Side-chain swaps in a minibinder against an Acetobacter phage-related protein

The target is a phage-related protein from Acetobacter, or possibly one domain of it: MPSLTPVEFAGLLAGMVAEVENAVHEGLEKATKIVQREAKAELGRYQDAAGPFPAWAELADSTKDDRVRHGYPENEPGLRSGGMRDSIERNVQGRTGRVGSNDDKMVYFELGTTKQPPRSVLAGALIRKEDEVAKVIGHHFVGHLFGEQVVGGALPVINDE

The starting design is a 93-residue minibinder: NNYDLSKGDGPLYIEIKANPDYPVYPNLEGLKEYSEEGLKKYLAGLAIFDAEVERKIKERRAKLKLMVLELAKKYIKDPDPDEVDEIVDEFIP

In silico complex, binder last:
């Protein structure tokens, strides 16, 4: 087992930190994919409360009637033809990942209207997947710091379990 | 709509940041039907989420710090605890 001076150990840490900065984009790619997939999967199913956001209220009777008149199942909130689901995109730029939609229906669904309660899609997905997101970003940090990137796999990949 | 998510442009999106700085405000220009109370709850909920993420980041950083300290004791010959703490604090504050 190698013995290190404090200066040698500090140098090793400095190198590992530099490697981690280079891996941030990859971690954010994985994190945004996780949140995007969760948000898409939420549509069509009533969601339980997520953190401070309430469970999705049942669809109004008039909404259910309209859905049936157009040949859609009565109880698939936020999912009709799939337009809102398909509008959910992700992007990673620099040190920022984004998951969002340019569909105005997402705004009214997420925030609610004067007639409809809010049903959190994006914020809810982020909250439900927070631990996995943090692990994916943190796993790349630990993996680069102590694992395969700096010491050639001599140290195990350390996760935050 | 012709919004560009890569510019943080658009009516609604969330952010995941390696270095958090500012909360995201939805761009609601031209939209009038949304609930003002819903918007307030959305922003408040994201603020609560950000605080919880900060707490979890601190917890994970503390765990990582302890693991790095143990590795330093294992690999550094005759470690001085104060010197090791200073080195680790420099990289994992």
């Amino acid at each position: 087992m190698p013995s290190l001076t404090p200066v040698e150990f500090a140098g090793l840490l400095a190198g590992m930190v530099a490697e981690v900065e280079n891996a941030v984009h990859e971690g954010l790619e994985k994190a945004t994919k996780i949140v995007q997939r969760e948000a898409k999967a939420e549509l069509g199913r009533y969601q339980d409360a997520a953190g401070p956001f309430p469970a999705w209220a049942e669809l109004a009777d008039s909404t259910k009637d309209d859905r049936v008149r157009h040949g859609y199942p009565e109880n698939e909130p936020g999912l009709r033809s799939g337009g809102m689901r398909d509008s959910i995109e992700r992007n990673v730029q620099g040190r920022t990942g984004r998951v969002g939609s340019n569909d105005d229906k997402m705004v009214y669904f997420e925030l609610g209207t004067t007639k409809q309660p809010p049903r959190s899609v994006l914020a809810g997905a982020l909250i439900r997947k927070e631990d996995e997101v943090a692990k994916v970003i943190g796993h790349h940090f630990v993996g680069h710091l102590f694992g395969e990137q700096v010491v050639g796999g001599a140290l195990p990949v350390i996760n935050d379990e | 709509n012709n919004y560009d998510l890569s510019k943080g442009d658009g009516p609604l999106y969330i952010e995941i940041k390696a270095n958090p700085d500012y909360p995201v405000y939805p761009n609601l220009e031209g939209l009038k039907e949304y609930s003002e109370e819903g918007l307030k709850k959305y922003l408040a909920g994201l603020a609560i989420f950000d605080a919880e993420v900060e707490r979890k980041i601190k917890e994970r950083r503390a765990k990582l710090k302890l693991m790095v300290l143990e590795l330093a004791k294992k690999y550094i010959k005759d470690p001085d605890p104060d010197e090791v703490d200073e080195i680790v604090d420099e990289f994992i504050p």

The site is broad. The binder's first strand pairs with the target around Gly97 to Ser101, while a loop and a long helix cover target helical residues including Tyr108, Leu111, Leu126 and Glu130. The binder's C-terminal portion meets a nonpolar patch around target Pro6, Phe9 and Phe146.

Every structure and every verdict on binding here comes from computation, not measurement. Each variant makes swaps in the reference, the best binder so far, and is compared with it.

Variant 1. Asn19→Gln with Met67→Tyr is predicted to be neutral. Binder loop position 19 only grazes target Arg95 either way. On the long helix, Tyr67 reaches target Phe146 and Leu155, where methionine had no steady partner, but binder Leu71 loses Phe146. One contact may simply replace another, and the reference stands.

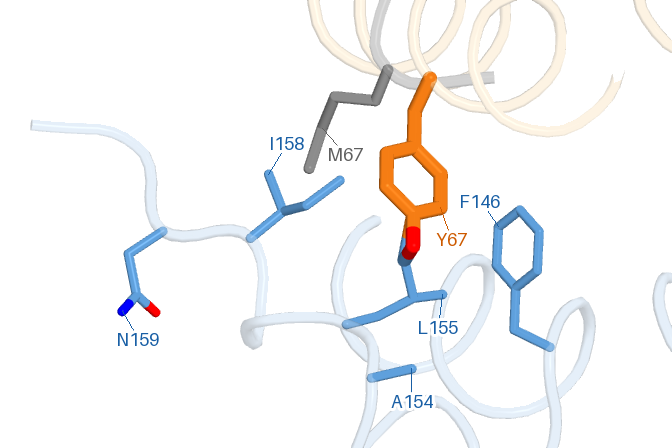
Met67→Tyr, with the old side chain gray, the new one orange, and target residues including Phe146 and Leu155 blue. Throughout, dashed lines are the polar contacts of just the one model drawn; the text counts only contacts that most of the models share.

Variant 2. Tyr34→Leu is predicted to be deleterious and is dropped. Leucine still touches target Tyr108 and Leu111 from this loop, but neighbouring binder Ser35 loses its backbone hydrogen bond to target Gly112. The broad tyrosine ring may hold the loop where that bond can form.

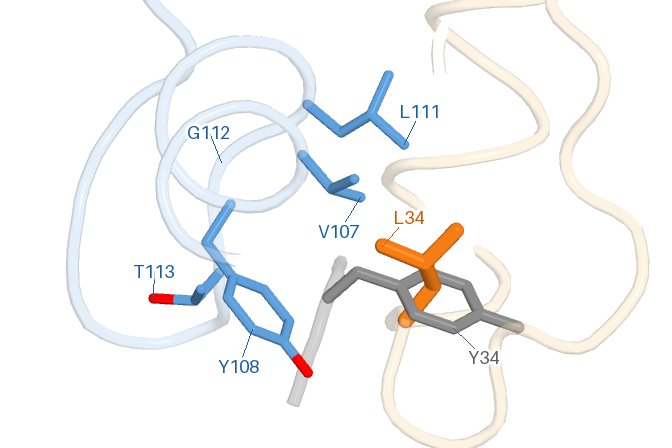
Tyr34→Leu beside target Tyr108, Leu111 and Gly112.

Variant 3. For Tyr75→Gln the prediction is neutral, so tyrosine stays. At the end of the long helix, glutamine keeps the backbone hydrogen bond to target Leu4 and trades contact with target Met1 for Phe9. An aromatic ring seems dispensable here.

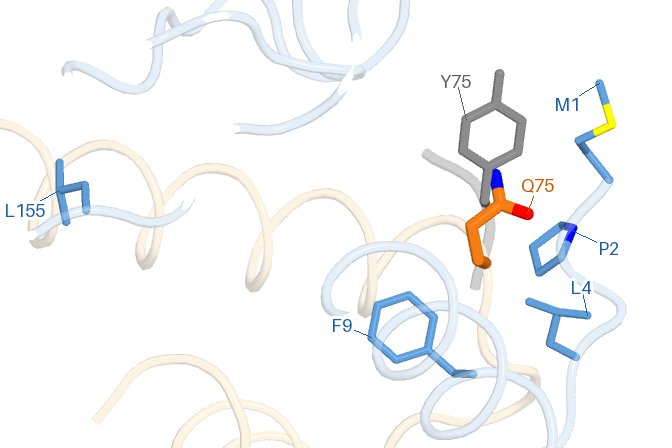
Tyr75→Gln near target Met1, Leu4 and Phe9.

Variant 4. Lys63→His comes out neutral in the prediction and is not kept. Neither side chain makes a lasting target contact from this spot on the long helix, which probably explains the indifference.

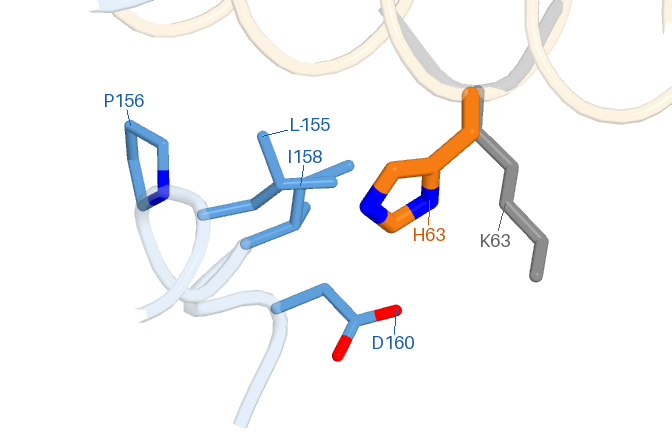
Lys63→His with target Pro156, Ile158 and Asp160.

Variant 5. Together, Pro23→Arg and Ile76→Met are predicted to be beneficial, and both enter the reference. In the second strand, Arg23 brushes target Leu126, whereas proline had no steady contact. Loop residue Met76 covers target Pro6 and Phe9, as isoleucine did. Elsewhere, binder Ser6 gains a hydrogen bond to target Gln93. The local contacts do not explain the gain, and neither swap can be credited alone.

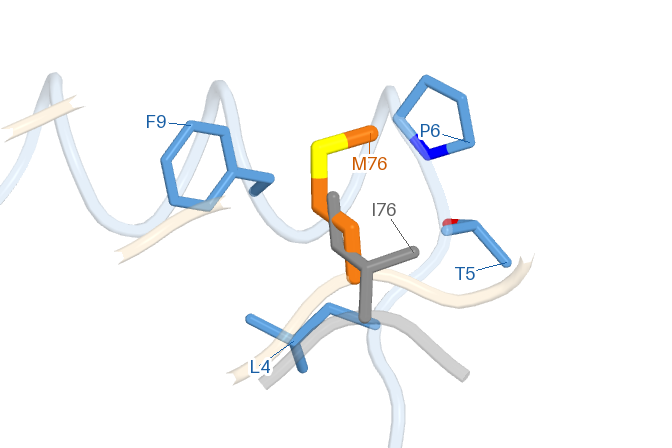
Ile76→Met by target Pro6 and Phe9, with the old binder laid onto the new pose.

Variant 6. Leu39→Phe plus Phe91→Ile is a pairing predicted to be beneficial, and both are carried forward. Position 39, on the long helix, still rests on target Leu111, and position 91, on the last helix, on target Ala10, Leu13 and Ala14. Binder Met67 and Leu71 gain target Val142 and Met16, respectively. A better nonpolar fit is plausible, though either swap could be responsible.

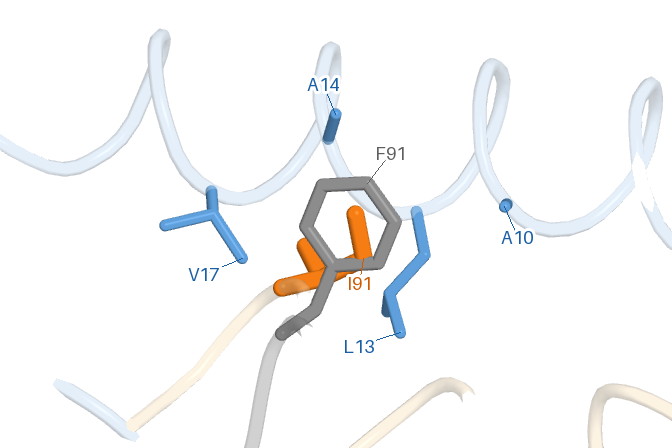
Phe91→Ile facing target Ala10, Leu13, Ala14 and Val17.

Variant 7. Tyr22→Met is predicted to be beneficial and joins the reference. In the second strand, tyrosine lay against target Leu126 and Glu130 and hydrogen-bonded to the latter. Methionine gives up the bond, keeps both neighbours and adds target Val133 and Ala134. A flexible nonpolar chain apparently suits this helix face better than a rigid ring with a polar tip.

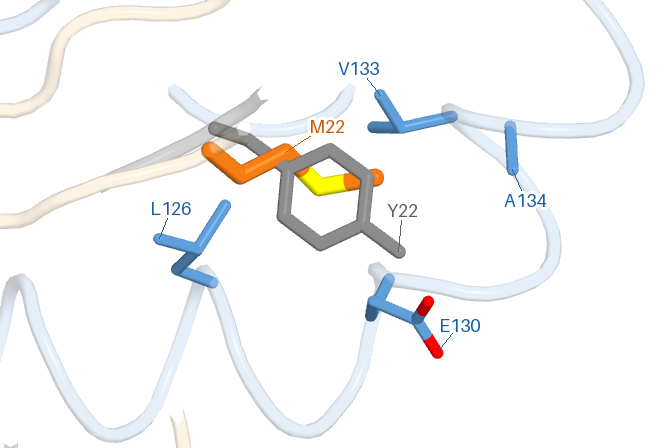
Tyr22→Met against target Leu126, Glu130, Val133 and Ala134.

Variant 8. The prediction for Lys56→Tyr is strongly deleterious, and lysine stays. From the long helix, lysine forms salt bridges with target Glu130 and Asp131. Tyrosine instead lies against target Ala134 and Gly138, packing that probably cannot repay the loss of a positive charge beside two acidic residues.

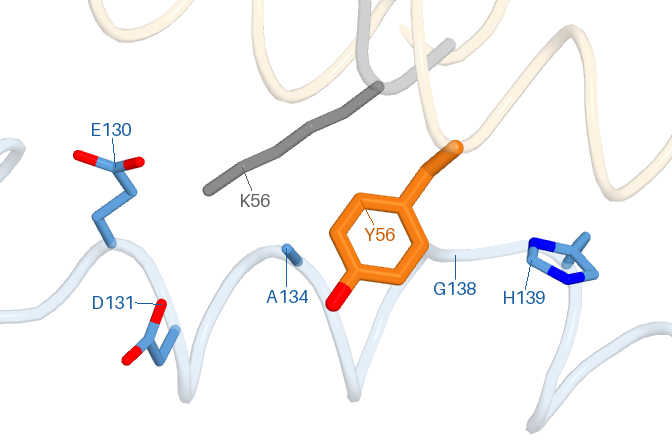
Lys56→Tyr with target Glu130, Asp131, Ala134 and Gly138.

Variant 9. Combining Leu12→Ala with Phe49→Trp is predicted to be strongly deleterious, so neither is kept. In the first strand, alanine makes a backbone hydrogen bond to target Ser101 but loses leucine's contacts with target Val107, Glu110 and Leu122. On the long helix, Trp49 retains target Ile127 and Glu130 but loses Leu126. An emptied pocket, an oversized ring or both could be at fault.

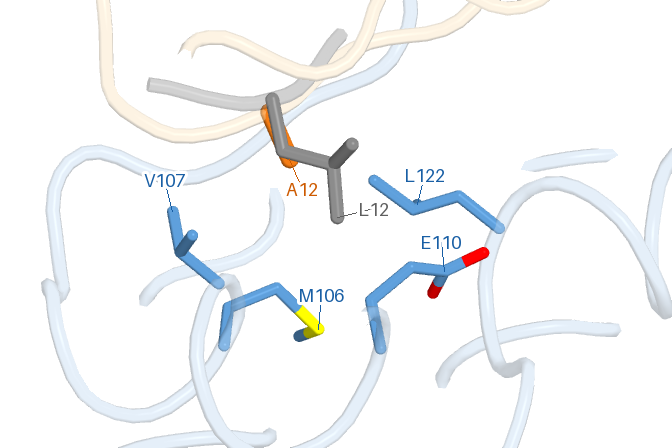
Leu12→Ala among target Met106, Val107, Glu110 and Leu122.

Variant 10. Gly38→Lys with Tyr75→Leu has a large deleterious effect in the prediction and is set aside. Early in the long helix, glycine scarcely meets target Leu111, while lysine lies against target Gly112 and Thr113. Binder Leu75 keeps the backbone bond to target Leu4 but loses the target's Leu12. The earlier tolerance of glutamine at 75 casts some suspicion on Lys38, though neither swap is tested alone.

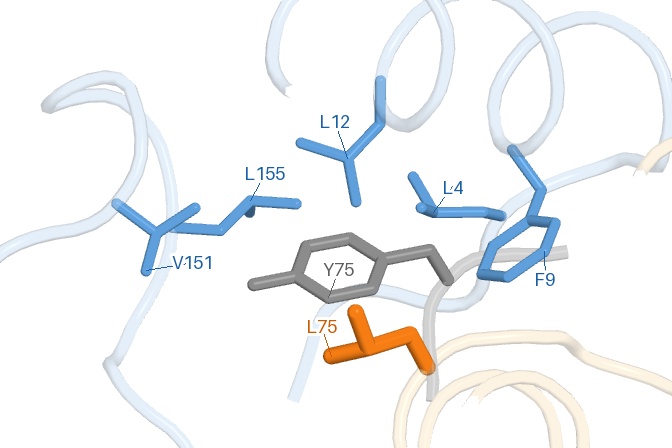
Tyr75→Leu near target Leu4, Phe9 and Leu12.

Variant 11. Leu12→Tyr and Met67→Ala are jointly predicted to be highly deleterious, leaving the reference unchanged. Tyrosine keeps leucine's partners and adds hydrogen bonds to target Ser101, Glu110 and Ala123. Binder Met67 by now touches target Val142, Phe146, Pro156 and Ile158, of which alanine retains only Phe146. Lost nonpolar packing may outweigh the new bonds, or tyrosine may crowd its site.

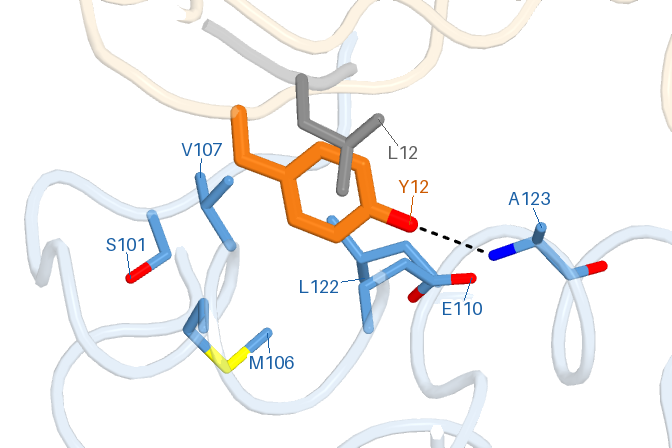
Leu12→Tyr among target Ser101, Glu110, Leu122 and Ala123.

Variant 12. With Arg60→Lys and Lys63→Ile, the predicted effect is strongly deleterious, and both are discarded. In the reference, these long-helix residues only skim the target, Arg60 at Ala134 and Asp160, and Lys63 at Asn159. Afterwards just the light touch on Ala134 remains. Binder Lys17 also loses its hydrogen bond to target Thr96, but the contacts do not readily explain so large a drop.

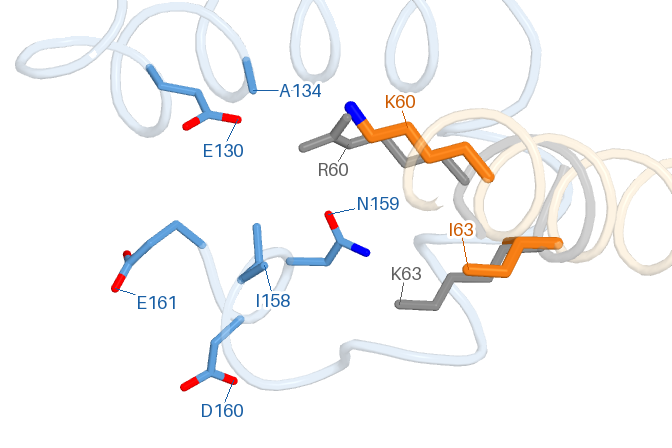
Arg60→Lys and Lys63→Ile with target Ala134, Asn159 and Asp160.

Variant 13. Lys7→Asn alongside Tyr42→Asp is predicted to be severely deleterious and is not adopted. In the reference, loop residue Lys7 hardly reaches target Arg98, whereas Tyr42, on the long helix, nestles among target Phe53, Leu111 and Ala123 and hydrogen-bonds to Glu110. The variant cannot be placed reliably on the target, so its contacts are unknown. Replacing a ring with a negative charge near target Glu110 is a plausible but unproven cause.

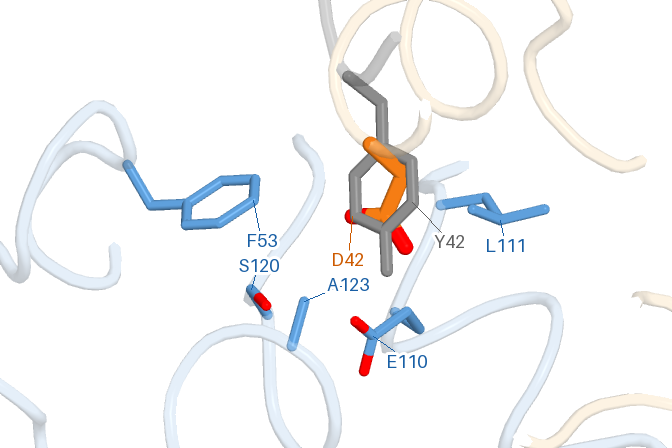
Tyr42→Asp with target Phe53, Glu110, Leu111 and Ala123.

Variant 14. Tyr34→His is strongly deleterious by prediction, so tyrosine remains. Histidine loses target Leu111 and only brushes Tyr108. As with leucine here, the bond from binder Ser35 to target Gly112 disappears. The smaller, more polar ring seems unable to support the loop.

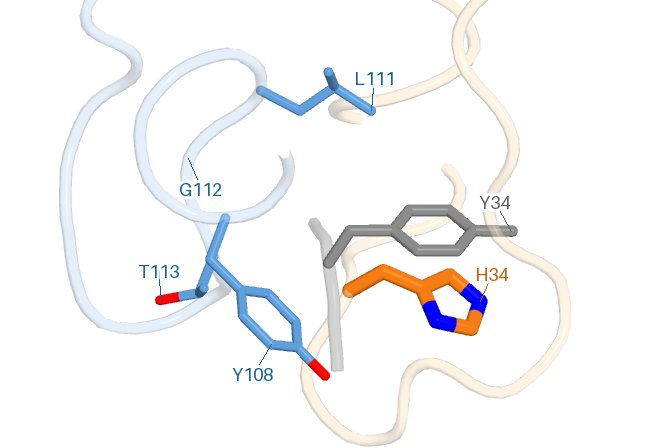
Tyr34→His beside target Tyr108, Leu111 and Gly112.

Variant 15. The pair Leu5→Pro and Ile14→Val is predicted to be very deleterious and is not retained. Loop residue Leu5 spans target Glu89, Arg90, Asn91, Arg98 and Val99, while proline keeps only Arg98, and binder Ser6 loses its hydrogen bond to that residue. In the first strand, Val14 preserves backbone pairing with target Val99 but no longer packs against it. Both swaps reduce packing, so either may contribute.

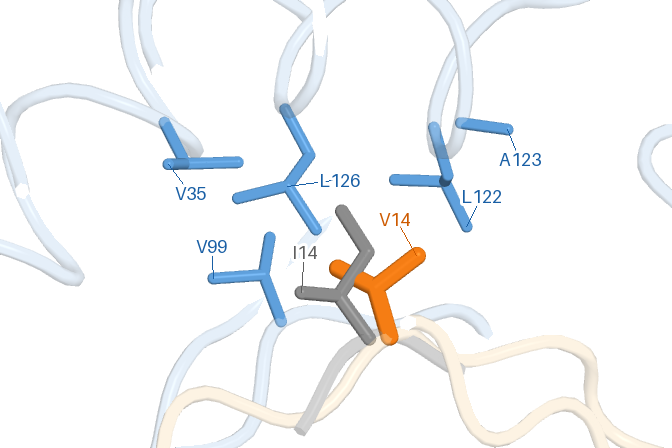
Ile14→Val against target Val99, Leu122 and Leu126.

The best design overall is variant 7, which carries Tyr22→Met, Pro23→Arg, Leu39→Phe, Ile76→Met and Phe91→Ile. Its interface is modelled with confidence, and it is predicted to bind far better than the start.

Its sequence is: NNYDLSKGDGPLYIEIKANPDMRVYPNLEGLKEYSEEGFKKYLAGLAIFDAEVERKIKERRAKLKLMVLELAKKYMKDPDPDEVDEIVDEIIP

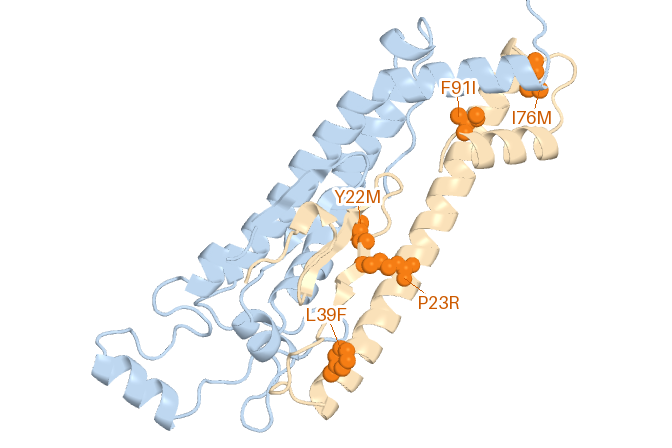
The final complex, with the target pale blue, the binder pale orange and side chains that differ from the start as orange spheres.

The predictions favor a binder that pairs its first strand with target Gly97 and Val99 and surrounds that pairing with substantial nonpolar side chains. Single swaps give the clearest preferences: methionine at binder position 22 for the target helix from Leu126 to Ala134, tyrosine at 34 against target Tyr108 and Leu111, and positively charged lysine at 56 beside target Glu130 and Asp131.

Paired swaps suggest, less firmly, keeping binder Leu5, Leu12, Ile14, Gly38, Tyr42, Phe49 and Met67, along with Arg60 and Lys63, and using nonpolar residues at 39, 76 and 91. The predictions disfavor trimming the side chain at 34, removing the charge at 56 and, probably, placing an acid near target Glu110. Extra hydrogen bonds are no assurance of a better prediction when nonpolar packing is lost elsewhere.